The target, a DUF3489 domain-containing protein from Nitrospirota: MAQHTPVEDQVIDLLHRAHTCDLEEVTRTCTKLTWNQVFLAVDRMSRSGEILLMPRGRGIYTLTFPHRQEGRPDRRSLPS

The starting design, a 72-residue minibinder: SREEIRKAVEEAAKIYKKHGEAGIDEIASNLKSHGFSDSQIFLVLRNLRDAFAKGKSIEEAVNIILKKLEQQ

Modelled complex:
């Protein structure tokens, strides 16, 4: 039925605009979201592979989209 | 200090074991007051969720987290 929560949509929208951003940037930009909401959304989406959570060192994580199979017609199976 | 960091992570683990996701806001607030960044808090919480889902003890969970924090 539903694919994403409204919280998840807001994080996705930010990443579309920013391409990559720090986790701290998400919490500062999405001022209407609580820290708990951001954590749960990012944790769920990173575990499902919808976003990538990359450690950059110095205790900083960045968020980015993984490379999706768009524009390639020869896919043999759907992603899990 | 290392002692303060270890104590803060132990307290977070105890809160999460007792309250689960209901404790996340308290854990985040406490860790932030000890100078943890949002990324460090995320690392702590994610690893607590994984460790306890796998049935690990508080001591095991804390040791995993401290090792990962020190890699930074």
């Amino acid at each position: 039925m539903a694919q994403h929560t409204p919280v998840e949509d807001q994080v996705i929208d930010l990443l579309h605009r920013a391409h990559t951003c720090d986790l701290e940037e998400v919490t500062r930009t999405c001022t209407k979201l609580t820290w708990n909401q951001v954590f749960l959304a990012v944790d769920r989406m990173s575990r499902s592979g919808e976003i990538l959570l990359m450690p950059r060192g110095r205790g900083i994580y960045t968020l980015t989209f993984p490379h999706r199979q768009e524009g390639r017609p020869d896919r043999r199976s759907l992603p899990s | 200090s290392r002692e303060e960091i270890r104590k803060a992570v132990e307290e977070a683990a105890k809160i999460y074991k007792k309250h689960g996701e209901a404790g996340i806001d308290e854990i985040a607030s406490n860790l932030k007051s000890h100078g943890f960044s949002d990324s460090q808090i995320f690392l702590v919480l994610r690893n607590l969720r994984d460790a306890f889902a796998k049935g690990k003890s508080i001591e095991e969970a804390v040791n995993i987290i401290l090792k990962k924090l020190e890699q930074q």

The site on the target is largely helical. It offers hydrophobic side chains such as Leu23, Trp35 and Phe39, along with charged Glu24, Asp43 and Arg47, and is bordered by the loop and strand from Arg58 to Tyr61. The binder meets it with its second and third helices and its C-terminus.

All structures and binding changes here are computed, with nothing measured in the lab. Each variant is compared with the parent sequence, meaning the best design up to that point.

## Positions 9 and 38

What do Val9Ile and Asp38Ala do together? The variant is predicted to bind much better, and it becomes the parent sequence.

Asp38, in the binder's third helix, hydrogen bonds to the target's Thr27 and Trp35, but sits near the like charge of target Glu24. Alanine packs against the target's Leu23, Glu24 and Trp35 and makes a backbone hydrogen bond to Glu24. Relief of repulsion is a plausible explanation, although Val9Ile, away from the interface, may contribute.

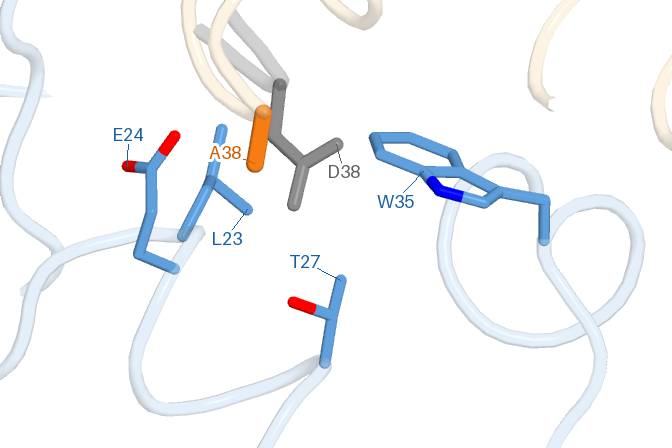
Asp38Ala beside target Leu23, Glu24, Thr27 and Trp35, with the old side chain gray, the new one orange and the target's residues blue. In every panel, a dashed line is a polar contact in that particular model; the text counts only contacts that most of the models share.

## Isoleucine at 38

How does Ala38Ile fare? It is expected to be a much weaker binder.

Isoleucine reaches target Thr27, but the backbone hydrogen bond to target Glu24 disappears. The binder's Ile24 also stops packing on target Trp35, and its Ser39 on target Tyr61. The branched side chain seems to wedge the surfaces apart.

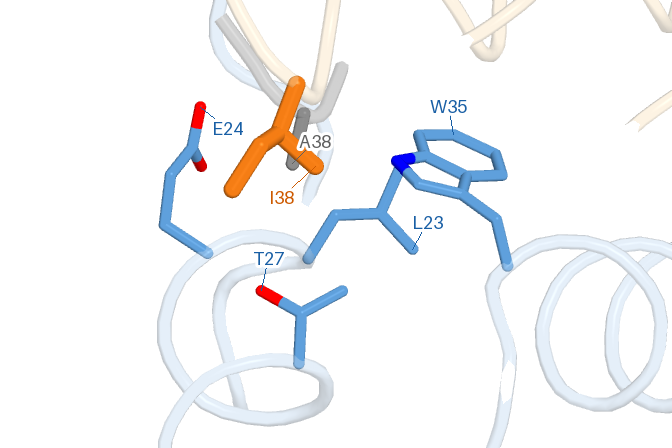
Ala38Ile with target Leu23, Glu24, Thr27 and Trp35.

## Along the third helix

What about Phe42Ile, Arg46Ser and Arg49Glu? This variant is predicted to bind far worse, with no reliable placement on the target.

In the parent sequence, Phe42 nestles among the target's Leu23, Trp35, Phe39, Val42, Asp43 and Leu53, while both arginines form salt bridges with Asp43. Losing the ring and replacing positive charge with negative could each be costly.

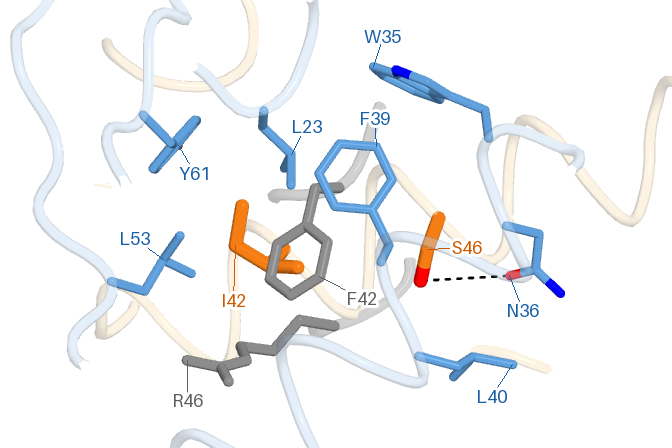
Phe42Ile and Arg46Ser with target residues including Leu23, Trp35, Phe39 and Leu53.

## Positions 42, 43 and 72

Where do Phe42Ile, Leu43Phe and Gln72Leu lead? The result is expected to be a far weaker binder, and its position on the target is uncertain.

The binder's Leu43 normally rests on target Tyr61, and its terminal Gln72 hydrogen bonds to target Gly59 and Tyr61. Phe42Ile, shared with the previous variant, is a suspect but is not isolated in either.

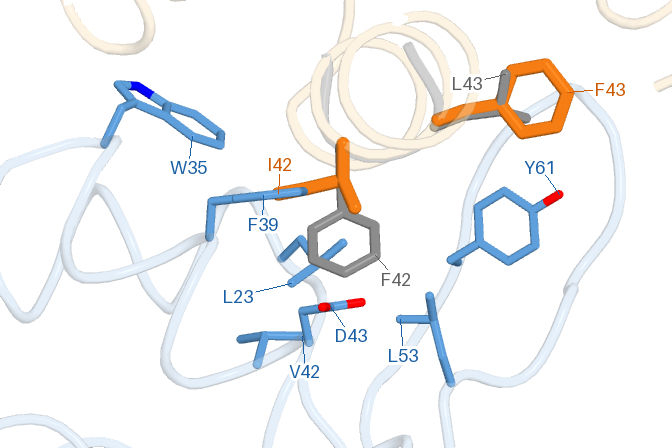
Phe42Ile and Leu43Phe with target residues including Phe39, Leu53 and Tyr61.

## Positions 53 and 65

What follows from Ala53Asp and Ile65Val? The pair is predicted to bind worse.

These binder positions, in the third and fourth helices, make no lasting contact with the target before or after, so the contacts leave the result unexplained.

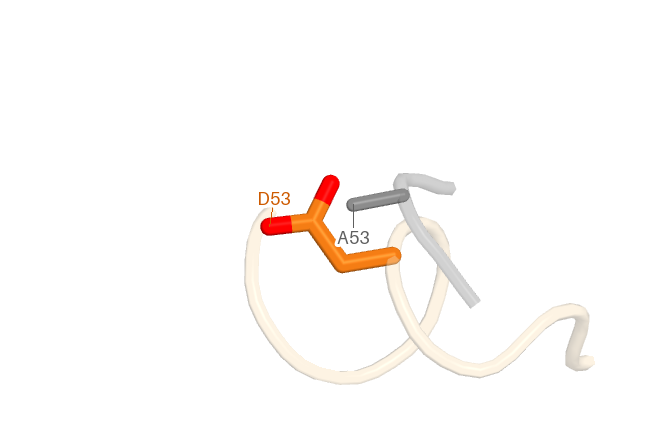
Ala53Asp, with no target residue close enough to be drawn.

## Valine at 21

What does Glu21Val do? The variant is predicted to bind about as well, and the parent sequence stays.

In the binder's second helix, Glu21 lies against target Leu40 and makes a backbone hydrogen bond to target Asn36. Valine keeps the bond and loses the packing, which suggests that neither this packing nor the charge is essential.

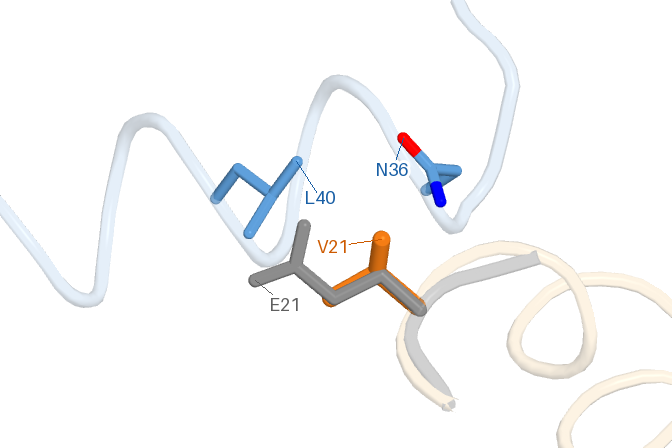
Glu21Val with target Asn36 and Leu40.

## Along the second helix

How do Glu21Met, Ile24Leu and Asp25Asn combine? They are expected to make a much weaker binder.

Met21 touches target Leu40 but lacks the bond to target Asn36. Ile24 lies against the target's Trp35, Asn36 and Phe39, whereas leucine misses Trp35. Asp25 hydrogen bonds to the target backbone at Trp35 and Asn36, and asparagine keeps only the Asn36 bond. A looser hold around Trp35 may be the common cost.

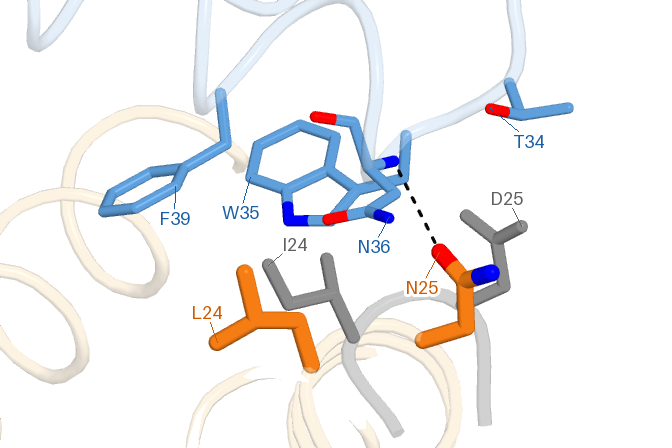
Ile24Leu and Asp25Asn with target Thr34, Trp35, Asn36 and Phe39.

## Positions 39 and 46

What happens with Ser39Tyr and Arg46Lys? The design is predicted to bind far worse.

The binder's Ser39 hydrogen bonds to the backbone of target Tyr61; tyrosine packs nearby but makes no such bond. Lys46 stays positive, yet loses arginine's salt bridge to target Asp43 and hydrogen bond to target Ser46. The bridge from binder Asp50 to target Arg47 goes too. Charge alone may not replace arginine's reach and geometry.

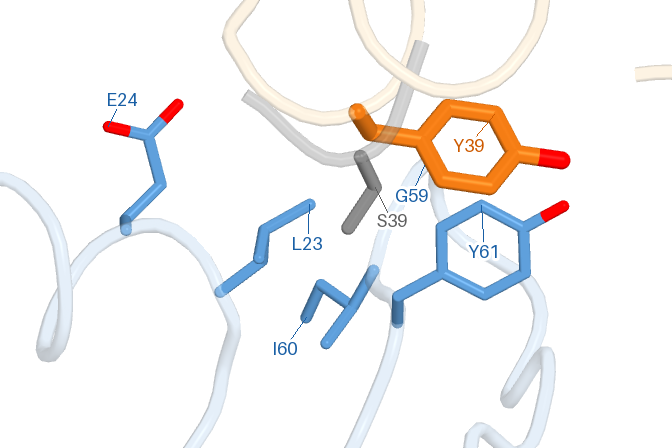
Ser39Tyr with target residues including Gly59, Ile60 and Tyr61.

## Positions 21, 38 and 45

What comes of Glu21Asp, Ala38Leu and Leu45Met? A much weaker binder is expected.

Asp21 only grazes target Leu40. Leu38, though larger than alanine, keeps contact only with target Glu24. Leu45 covers the target's Trp35 and Phe39, while methionine retains just Phe39. Crowding at binder position 38 would fit the isoleucine result, but the substitutions cannot be separated.

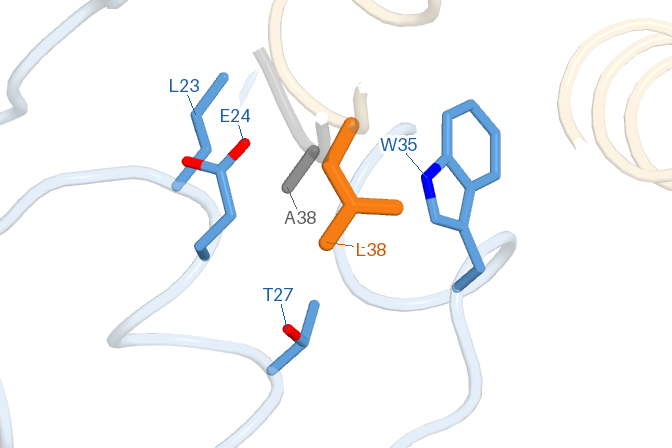
Ala38Leu with target Leu23, Glu24, Thr27 and Trp35.

## Positions 25, 45 and 72

How about Asp25Asn, Leu45Ile and Gln72Arg? Together they are predicted to bind much worse.

Asn25 gives up aspartate's bonds to the target backbone, and the binder's Ile45 and Ile24 both lose target Trp35. Arg72 lies along the target's Arg58 and Gly59 but leaves Tyr61. Binder Glu21 gains a salt bridge to target Arg47, which suggests that the second helix has shifted.

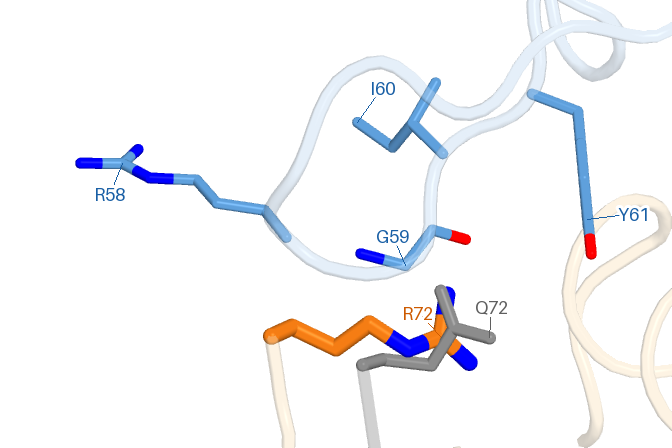
Gln72Arg with target Arg58, Gly59, Ile60 and Tyr61.

## Positions 28, 46 and 72

What do Ala28Gln, Arg46Leu and Gln72Tyr bring? This variant is expected to be a far weaker binder, and no convincing arrangement of the complex emerges.

Ala28 sits against target Trp35, where glutamine may not fit, and leucine cannot reproduce Arg46's salt bridge to target Asp43. With the placement in doubt, little can be said of Tyr72.

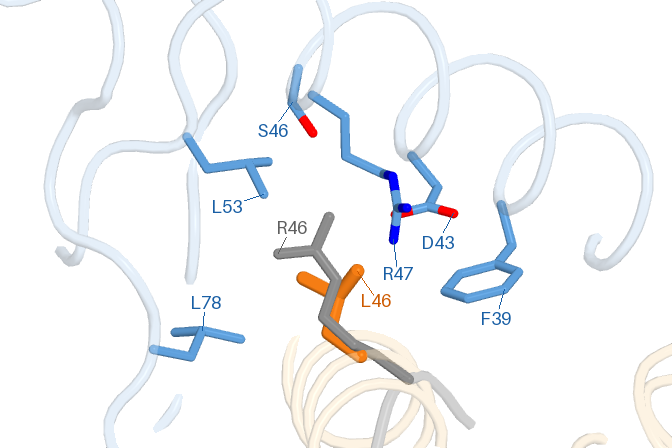
Arg46Leu with target residues including Phe39, Asp43, Ser46 and Arg47.

## Glutamate at 50

What is the effect of Asp50Glu? It is predicted to bind worse.

Asp50, in the binder's third helix, forms a salt bridge with target Arg47. Glutamate has the same charge and one more methylene, but makes no stable contact. The bridge appears to depend on side-chain length.

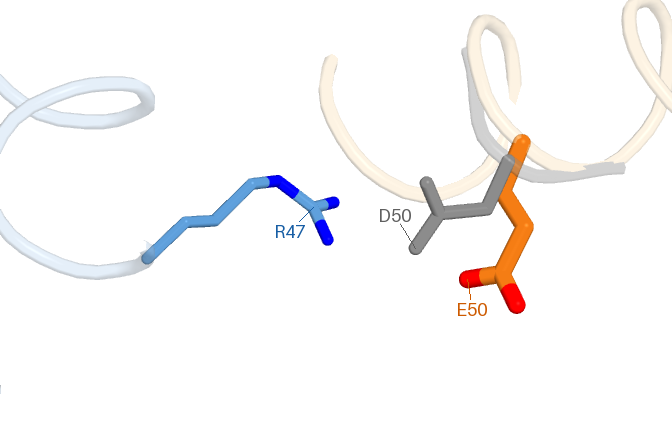
Asp50Glu with target Arg47.

## Positions 21, 39 and 42

How does a variant with Glu21Asn, Ser39Asp and Phe42Tyr perform? It is expected to be a much weaker binder.

Asn21 loses target Leu40, and Asp39 loses the hydrogen bond to target Tyr61. Tyr42 reaches Tyr61 but leaves the target's Trp35 and Asp43, and binder Asp50 parts from target Arg47. A hydroxyl may sit poorly in this mostly hydrophobic pocket, though the change at binder position 39 could matter as much.

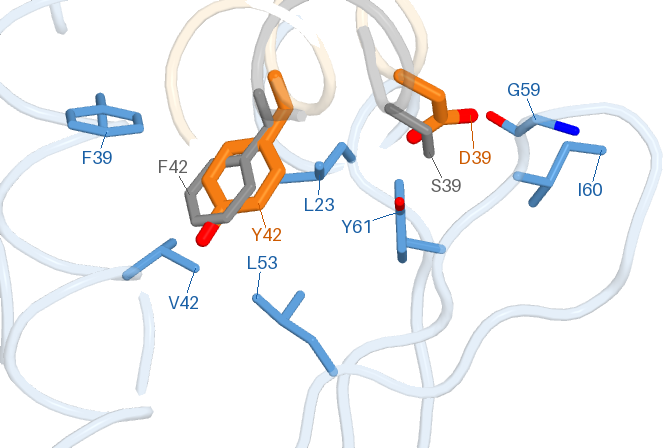
Phe42Tyr and Ser39Asp with target residues including Leu23, Phe39, Leu53 and Tyr61.

## Tyrosine at 24

What does Ile24Tyr change? The design is predicted to bind far worse.

Tyrosine still meets the target's Asn36 and Phe39 but loses Trp35, and binder Arg49 comes off target Phe39. Leucine also missed Trp35 from here, so isoleucine's branched shape probably suits this spot.

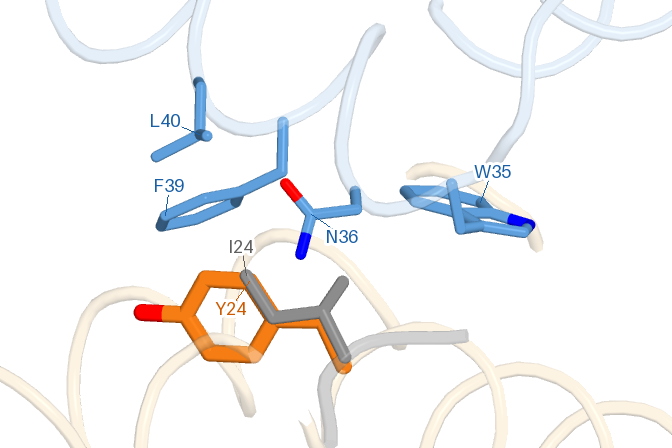
Ile24Tyr with target Trp35, Asn36, Phe39 and Leu40.

## Positions 37, 38 and 49

What results from Ser37Lys, Ala38Tyr and Arg49Tyr? A far weaker binder is expected.

Binder position 37, in a loop, hardly meets the target either way. Tyr38 adds hydrogen bonds to the target backbone at Trp35 and Phe39, but binder Asp25 loses its own backbone partners, and Tyr49 gives up the salt bridge to target Asp43. The new contacts seem to come at the expense of established ones.

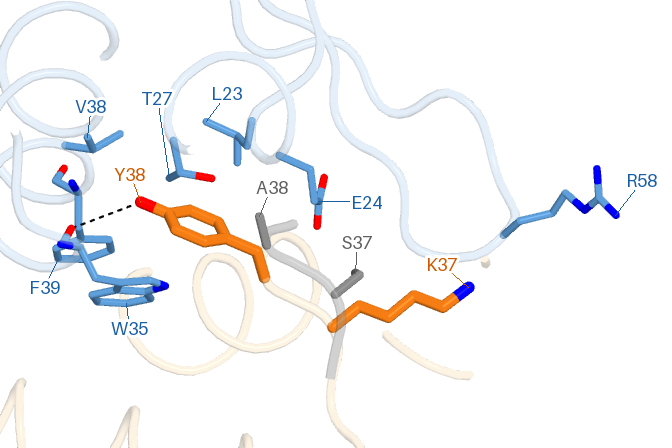
Ala38Tyr and Ser37Lys with target residues including Glu24, Trp35, Phe39 and Arg58.

## Positions 18 and 21

Where do Lys18Arg and Glu21Tyr leave the design? It is predicted to bind much worse.

Position 18, in the binder's first helix, stays clear of the target, and Tyr21 keeps glutamate's contacts with target Asn36 and Leu40. The contacts offer no explanation.

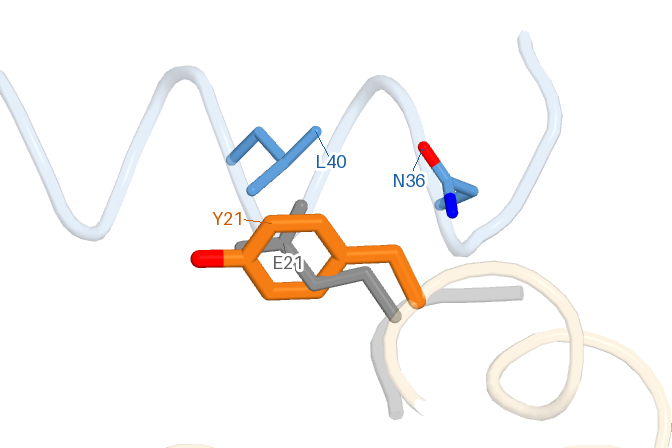
Glu21Tyr with target Asn36 and Leu40.

## Positions 15, 37 and 40

What do Ile15Leu, Ser37Asn and Gln40Asn do? The variant is expected to be a stronger binder, and all three substitutions enter the parent sequence.

Leu15, like the isoleucine it replaces, is off the interface. Asn37 brushes the target's Glu24 and Ile60, where serine brushed Glu24 and Gly59, and binder position 40 still only skims target Gly59. Such faint contacts do not account for the gain.

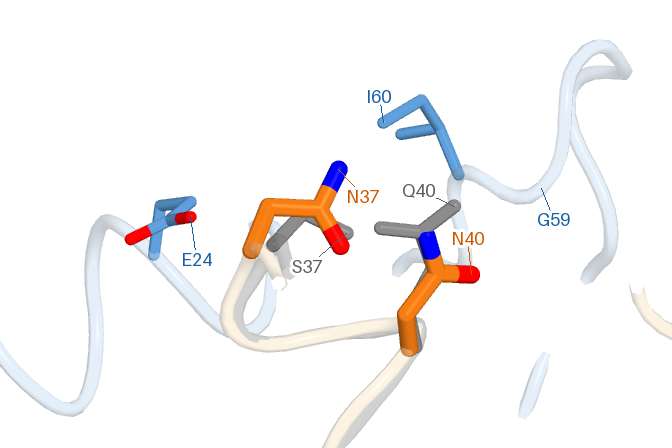
Ser37Asn and Gln40Asn with target Glu24, Gly59 and Ile60.

## Glycine at 42

How does Phe42Gly turn out? It is predicted to bind far worse, and the binder finds no dependable position.

Glycine removes the ring that fills the pocket formed by the target's Leu23, Trp35, Phe39, Val42 and Leu53, and it also tends to destabilize helices. This lone substitution supports the idea that the binder's Phe42 anchors the interface.

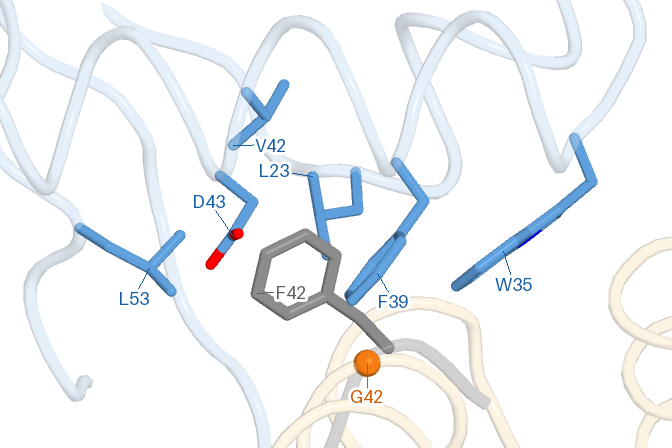
Phe42Gly with target Leu23, Trp35, Phe39, Val42, Asp43 and Leu53.

## Phenylalanine at 72

What happens with Gln72Phe? This design is predicted to bind better, and the substitution is kept.

In the current parent sequence, Gln72 only packs against target Gly59. Phenylalanine spreads across the target's Gly59, Ile60 and Tyr61, and its backbone hydrogen bonds to that of Gly59. Binder Asn37 also gains a bond to Gly59, and binder Phe42 reaches Tyr61. The ring probably helps by covering this hydrophobic edge. Leucine and tyrosine were tried here only alongside other substitutions, so their own effects are unknown.

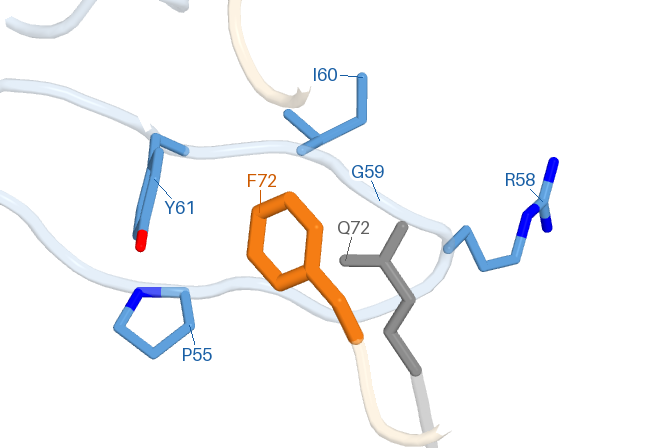
Gln72Phe with target Pro55, Arg58, Gly59, Ile60 and Tyr61.

## What this target wants

The best design overall: SREEIRKAIEEAAKLYKKHGEAGIDEIASNLKSHGFNASNIFLVLRNLRDAFAKGKSIEEAVNIILKKLEQF

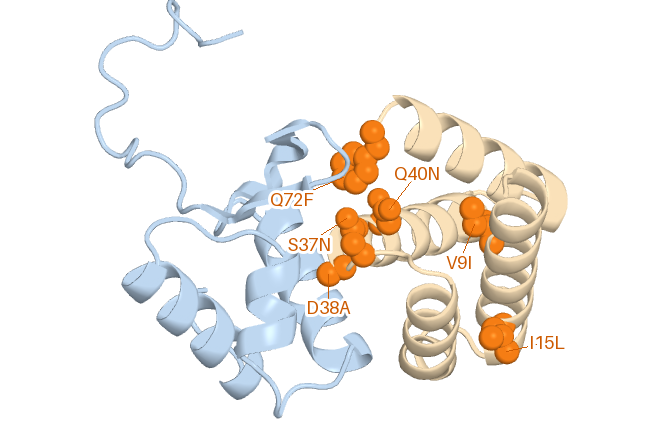
The final complex, with the target pale blue, the binder pale orange and side chains that differ from the start as orange spheres.

This design carries Val9Ile, Ile15Leu, Ser37Asn, Asp38Ala, Gln40Asn and Gln72Phe. It is predicted to bind much better than the start, with a confidently modelled interface.

The predictions favor a closely fitted hydrophobic center: binder Phe42 in its pocket, and binder Ile24, Ala28, Ile41 and Leu45 around target Trp35. Binder position 38 does best small and uncharged, while Phe72 covers the target's Gly59 to Tyr61.

Around that center, they favor Arg46 and Arg49 facing target Asp43, the short Asp50 facing target Arg47, and Asp25 and Ser39 bonding to the target backbone. Apart from Asp50, these polar preferences rest on combined substitutions and are less certain. Binder position 21 tolerates valine.

They weigh against bulk or negative charge at binder position 38, removing the ring at 42, and substitutions that cost packing on target Trp35, even when the replacement looks chemically similar.